Mutating a minibinder against a bacterial acyl carrier protein

The target is acyl carrier protein from Burkholderia pseudomallei.

Target sequence: SASPAASPPQPGDAPAPARLHAYLRDKLSQVLKLPPERIETDASFASYGVDSIMAMALITALEKELGSLPKTLFFEHESIEELGEYLLERQGQERACHASNV

Starting binder, 94 residues: QRRRRRIIRFEVRDYDGQRYTIYLSERDGGLRVLIIDPDGNIILLFTDENRVRRPLSDAQIRRIIRVVRRALRNGASEEEIIRILEQVLERILQ

Predicted complex (target, then binder):
Amino acid sequence: SASPAASPPQPGDAPAPARLHAYLRDKLSQVLKLPPERIETDASFASYGVDSIMAMALITALEKELGSLPKTLFFEHESIEELGEYLLERQGQERACHASNV
Amino acid sequence: QRRRRRIIRFEVRDYDGQRYTIYLSERDGGLRVLIIDPDGNIILLFTDENRVRRPLSDAQIRRIIRVVRRALRNGASEEEIIRILEQVLERILQ
């Protein structure tokens, strides 16, 4: 490959941020009943009307696939971008424990 | 470059002795409040993102905590707590 100054991108879960943003957008779309393309990754959850009932529904839906999540999830992370950073860091720590502990 | 958010956690017993957990988050005057009931359900997630542009003082944060405690002790509904928070923020910012 043509790589002028940097190594080629390494495989893995890349492009993990974009895939995770799409996943989160889809979950918000399902709960909010909005098309996914109307959901912006940097907009606050409050701008879409995420309240206590919707936050619980979203946490419940995410827990089905990601395991136990704190009830503070949508309180501590105010946008898809922030939540995605948290989830990537959490998953990277879990993979590092399984893959690189030798 | 936003400052780090302050997060304060406290508990309140309502008039029936039920224990609620409250989280407040403040960053540059924006306020979020999360209230979790004794069964772990979220009963309030309040966000005010467009108020101010400077941090709330310790006294202002204590005032917000006091009004939330009083509302929960008096059995206020989610809507009532939202109105109280909006009123307190309006007075703080003006």

Every structure and binding effect described here is computed, not measured.

The first variant combines L44->Q and L45->S in the binder's fourth strand. L44 only grazes target S52, while L45 rests against target F75. This is likely a far poorer binder than the starting design. No reliable complex emerges, perhaps because polar side chains give up hydrophobic cover for F75 or weaken the strand itself.

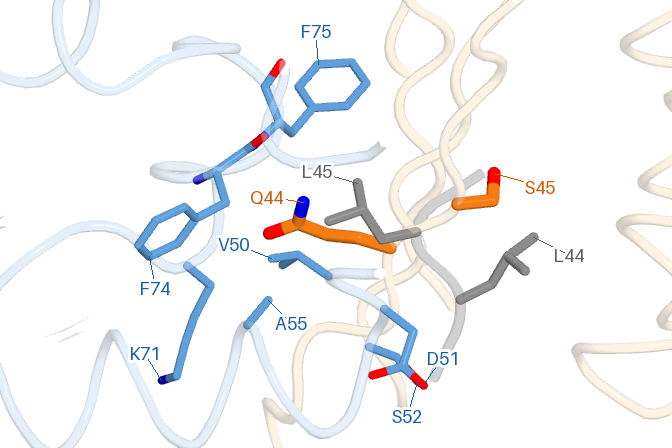
L45->S and L44->Q laid onto the earlier design's pose, with old side chains gray, new ones orange and target residues, including D51, S52 and F75, blue. The close-ups each come from a single predicted structure, whose polar contacts are dashed; the text counts only contacts that most of the models share.

Next come Y23->M, in the second strand, and the loop mutation N41->I. Y23 lies against target T72 and F75, and N41 brushes target M56. Predicted binding holds steady, so the starting sequence remains the working design. M23 reaches the same partners and I41 stays peripheral, suggesting that the tyrosine hydroxyl is dispensable.

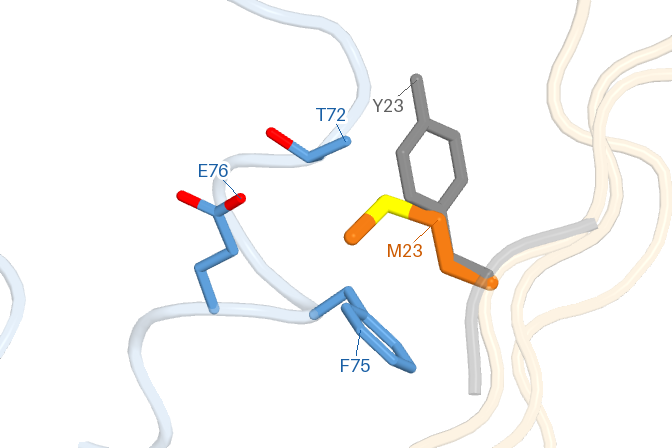
Y23->M beside target T72, F75 and E76.

R5->F and G40->Y both fall in binder loops. R5 hydrogen-bonds to the backbone of target E76, and G40 skims target M56 and K71. The pair is predicted to be affinity-neutral and is not kept. F5 loses the hydrogen bond and neither ring makes much contact, though binder R27 now leans on target E78. That bond appears expendable, at least in this combination.

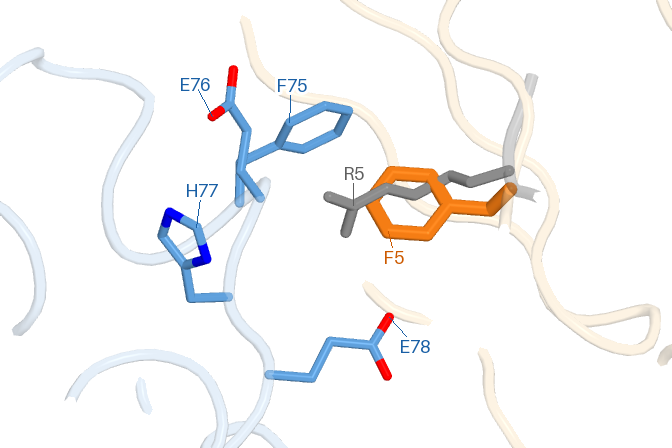
R5->F near target F75, E76, H77 and E78.

L24->R is paired with N41->G. L24, in the second strand, has only glancing contact with target F75, as N41 does with target M56. The variant shows greatly reduced binding in the prediction, with no dependable placement. Such faint contacts don't explain the loss. Since its neighbors 23 and 25 face the target, L24 may point into the binder's core, where a charge would be costly.

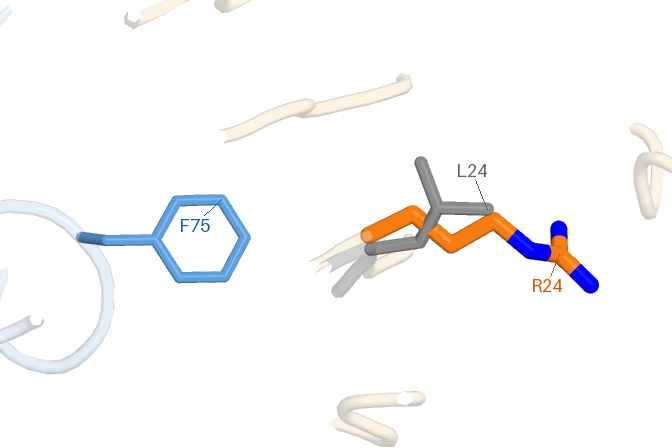
L24->R with target F75.

Another variant carries R5->N, L45->Y and E78->L. R5 bonds to the target's E76 backbone, L45 contacts target F75, and the binder's own E78, in its second helix, hydrogen-bonds to target S52. The complex is expected to form far less readily, and the model cannot settle on an arrangement. Tyrosine may fit poorly at 45, and leucine at 78 cannot make the side-chain hydrogen bond, but the effects can't be separated.

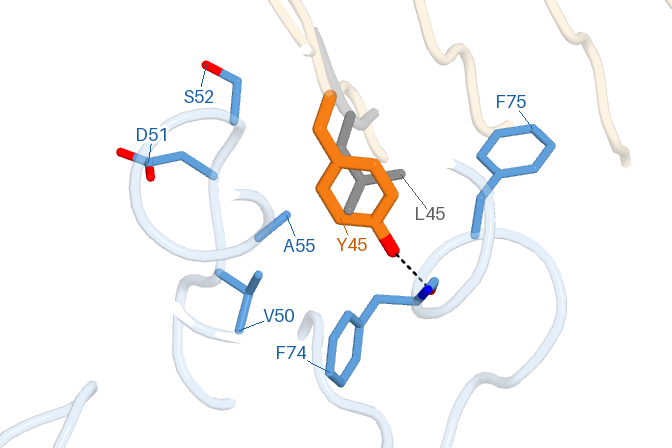
L45->Y among target V50, D51, S52, A55, F74 and F75.

S25->V, I42->Y and I43->T arrive together. S25, in the second strand, sits against target F75, loop residue I42 against target S52 and M56, and I43 just reaches S52. Predicted binding drops sharply, leaving no trustworthy pose. A tyrosine could crowd the surface around M56, or threonine could weaken the fourth strand's hydrophobic packing, and the valine may contribute too.

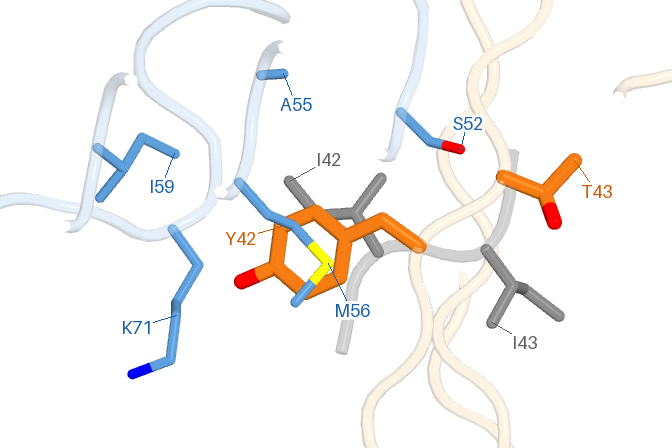
I42->Y and I43->T near target S52, A55, M56, I59 and K71.

Y23->K and R32->G both alter residues touching target F75. Y23 also contacts target T72, while R32, in the third strand, hydrogen-bonds to the backbone of target F74 and F75 and both lies against and salt-bridges to target E78. The result is likely a much poorer binder than the working design, and no convincing complex forms in the model. Glycine can supply none of those side-chain interactions, and lysine would bring a charge to a largely hydrophobic contact.

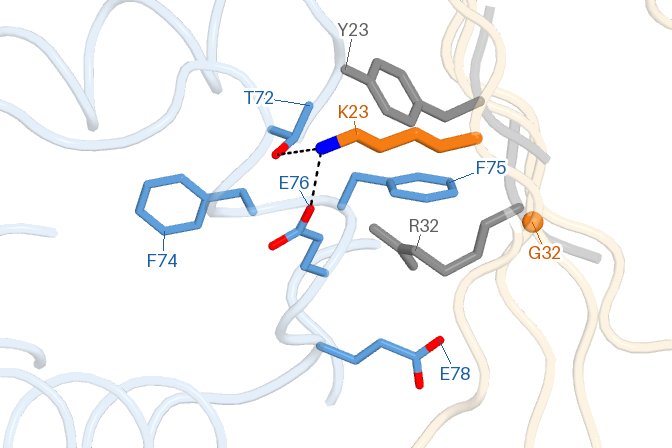
Y23->K and R32->G with target T72, F74, F75, E76 and E78.

The next set is Y15->D, S25->L and E49->N. Y15 has no lasting target contact, and S25 meets target F75. Loop residue E49 hydrogen-bonds to target S44 but sits near the like-charged target E78. Predicted binding worsens. L25 still meets F75, D15 stays clear, and N49 only brushes S44 and E78. Losing the hydrogen bond may outweigh the relief from repulsion, though the other mutations could share the cost.

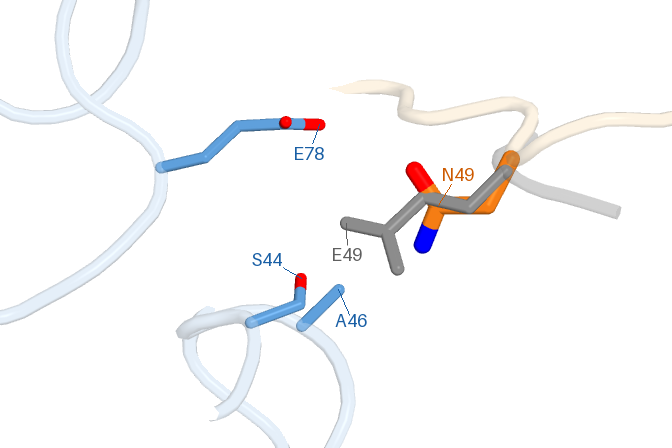
E49->N near target S44, A46 and E78.

S25->M and R32->K change neighboring strands, where S25 touches target F75 and R32 engages target F74, F75 and E78. The pair is predicted to be affinity-enhancing and becomes the working design. K32 preserves the backbone hydrogen bonds and salt bridge, M25 lies on F75, and binder R27 gains packing against target E78. Unbranched, flexible methionine may cover the ring better than serine, valine or leucine, but neither mutation is tested alone.

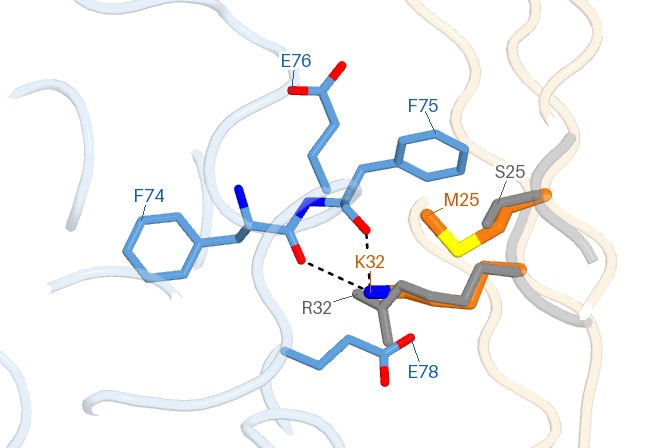
R32->K and S25->M against target F74, F75, E76 and E78.

On this background come R5->H, K32->N and E78->K. R5 bonds to the target's E76 backbone and now salt-bridges to target E82. K32 holds target F74, F75 and E78, and binder E78 bonds to target S52. The variant shows far weaker predicted binding and cannot be placed with confidence. Asparagine probably lacks the reach and charge needed at 32, although all three mutations disturb polar contacts.

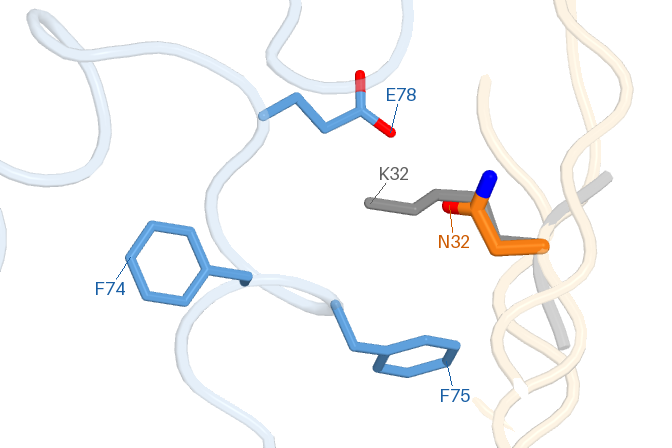
K32->N laid onto the earlier design's pose, with target F74, F75 and E78.

Y23->F comes with V33->I and N50->T. Y23 contacts target T72 and F75, third-strand V33 grazes F75, and N50, in a loop, has no regular partner. The complex is expected to form about as readily, and the working design is unchanged. All three contact patterns persist. As with methionine, a large nonpolar side chain seems sufficient at 23.

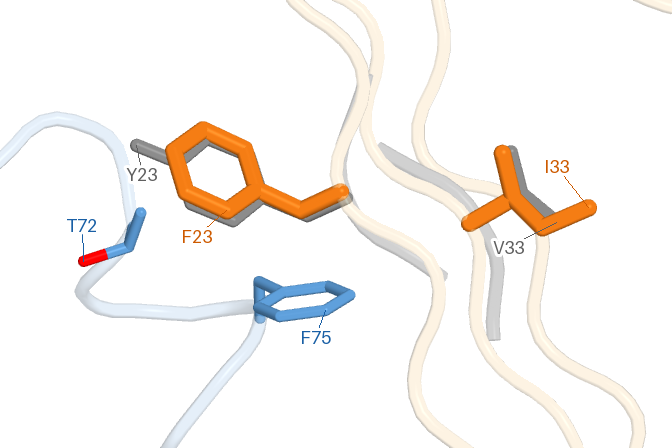
Y23->F and V33->I beside target T72 and F75.

Y23->V is combined with I43->N and L45->T. Y23 covers target T72 and F75, I43 skims target S52, and L45 now touches target D51 as well as F75. Modelled binding falls steeply, with no credible pose. Short, branched residues at 23 and 45 may leave F75 poorly covered, and a polar residue at 43 is again a possible burden.

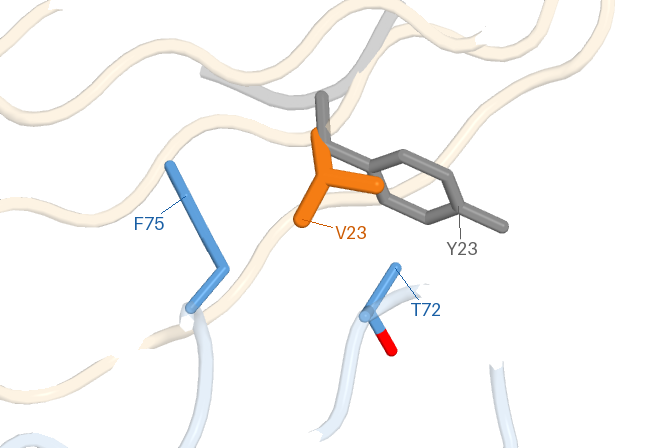
Y23->V next to target T72 and F75.

R5->S, L44->T and L45->M follow. R5 engages target E76 and E82, L44 brushes target S52, and L45 rests on target D51 and F75. This is likely a far poorer binder than the working design. S5 loses contact and T44 stays marginal, while M45 turns from F75 toward target V50, S52 and A55. Binder K32 also loses its bond to the target's F74 backbone. Hydrophobicity alone may not suffice at 45, with leucine's shape mattering too.

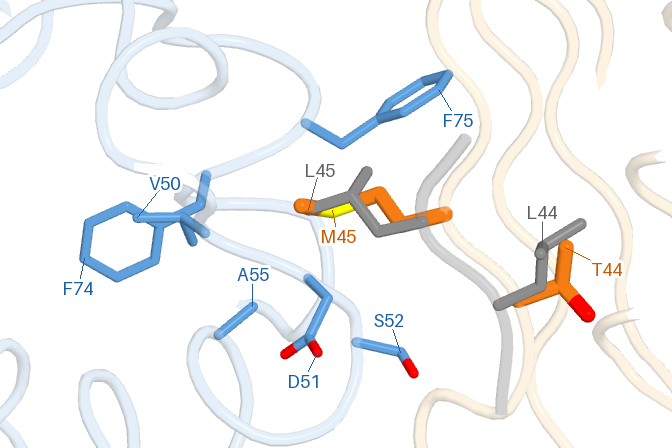
L45->M and L44->T with target V50, D51, S52, A55, F74 and F75.

G30->R, in a loop, and R73->N, in the first helix, replace residues with no persistent target contact. Predicted binding worsens. R30 gains a salt bridge to target E78, and binder R5 and R27 make new interactions with target E76. However, K32 loses its bond to target F74, T47 its packing on target A46, and E49 its bond to target S44. The added attraction may shift the binder at the expense of established contacts.

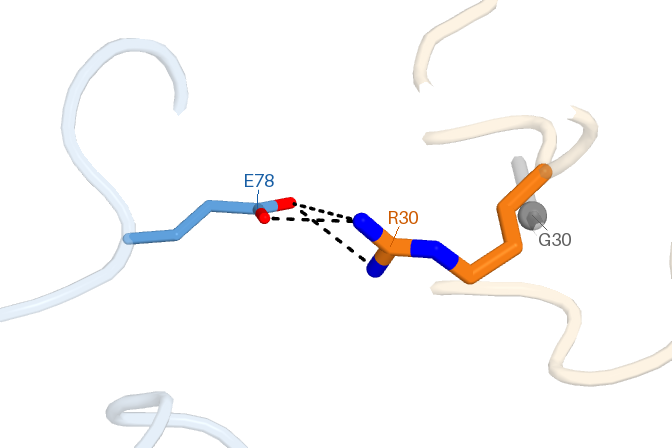
G30->R with target E78.

The loop mutation G29->E joins Q60->E and L72->I in the first helix. None of the original residues touches the target consistently. The trio is predicted to be affinity-enhancing and is carried into the working design. The new residues also stay off the target, while binder R5 gains packing and a salt bridge with target E78 and R27 loses its packing there. Any effect is presumably indirect, and the contacts don't identify which mutation matters.

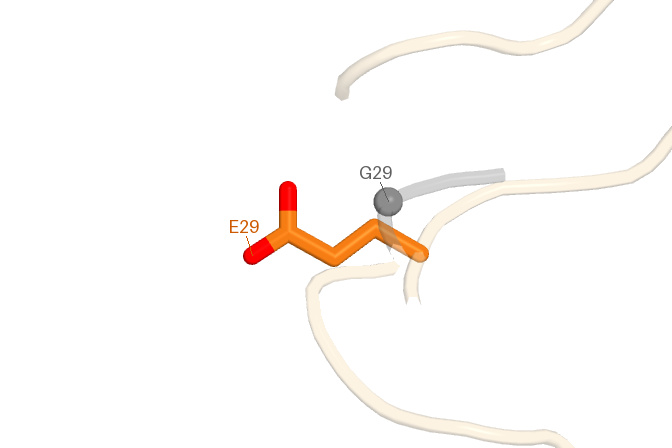
G29->E, with no target residue close enough to draw.

R66->E and L89->V alter the first and second helices, at positions with no sustained target contact. The variant shows essentially unchanged predicted binding and is not adopted. Both replacements remain clear of the target, which probably explains why even a charge reversal is tolerated.

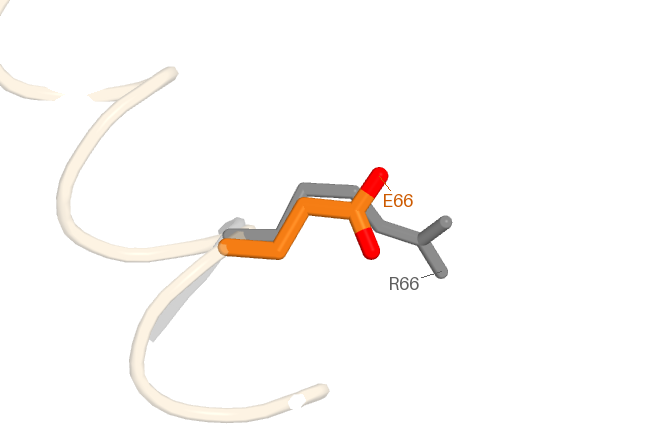
R66->E, with no target residue near enough to show.

The best design overall carries S25->M, G29->E, R32->K, Q60->E and L72->I. It is predicted to bind far better than the start, with a confidently modelled interface.

Final binder: QRRRRRIIRFEVRDYDGQRYTIYLMERDEGLKVLIIDPDGNIILLFTDENRVRRPLSDAEIRRIIRVVRRAIRNGASEEEIIRILEQVLERILQ

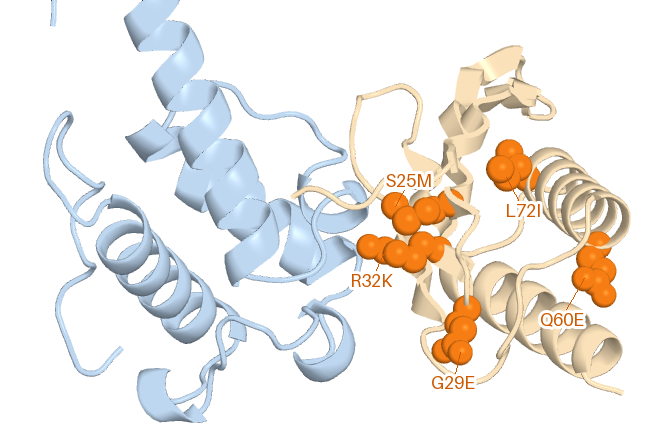
The whole final complex, with the target pale blue, the binder pale orange and side chains that differ from the start as orange spheres.

The predictions favor a hydrophobic surface around target F75, built from binder I7, Y23, M25, L34 and L45. Position 23 accepts tyrosine, phenylalanine or methionine, and methionine is the best supported choice at 25. Leucine is worth keeping at 45, since every replacement, always alongside other mutations, comes with a large predicted loss. Binder I42 extends the packing to target S52, M56 and K71, and T47 to target A46.

At the edge, the models favor a long, positive side chain at binder 32, reaching the backbone of target F74 and F75 and the carboxylate of target E78. Binder R27 and the more replaceable R5 also complement this acidic region, while binder E49 and E78 supply hydrogen bonds to target S44 and S52. The predictions argue against short or charged residues at 23, shortening 32, and polar substitutions at 24 or 43 to 45, though these lessons rest on combined mutations. They also discourage adding a salt bridge at the cost of contacts already in place.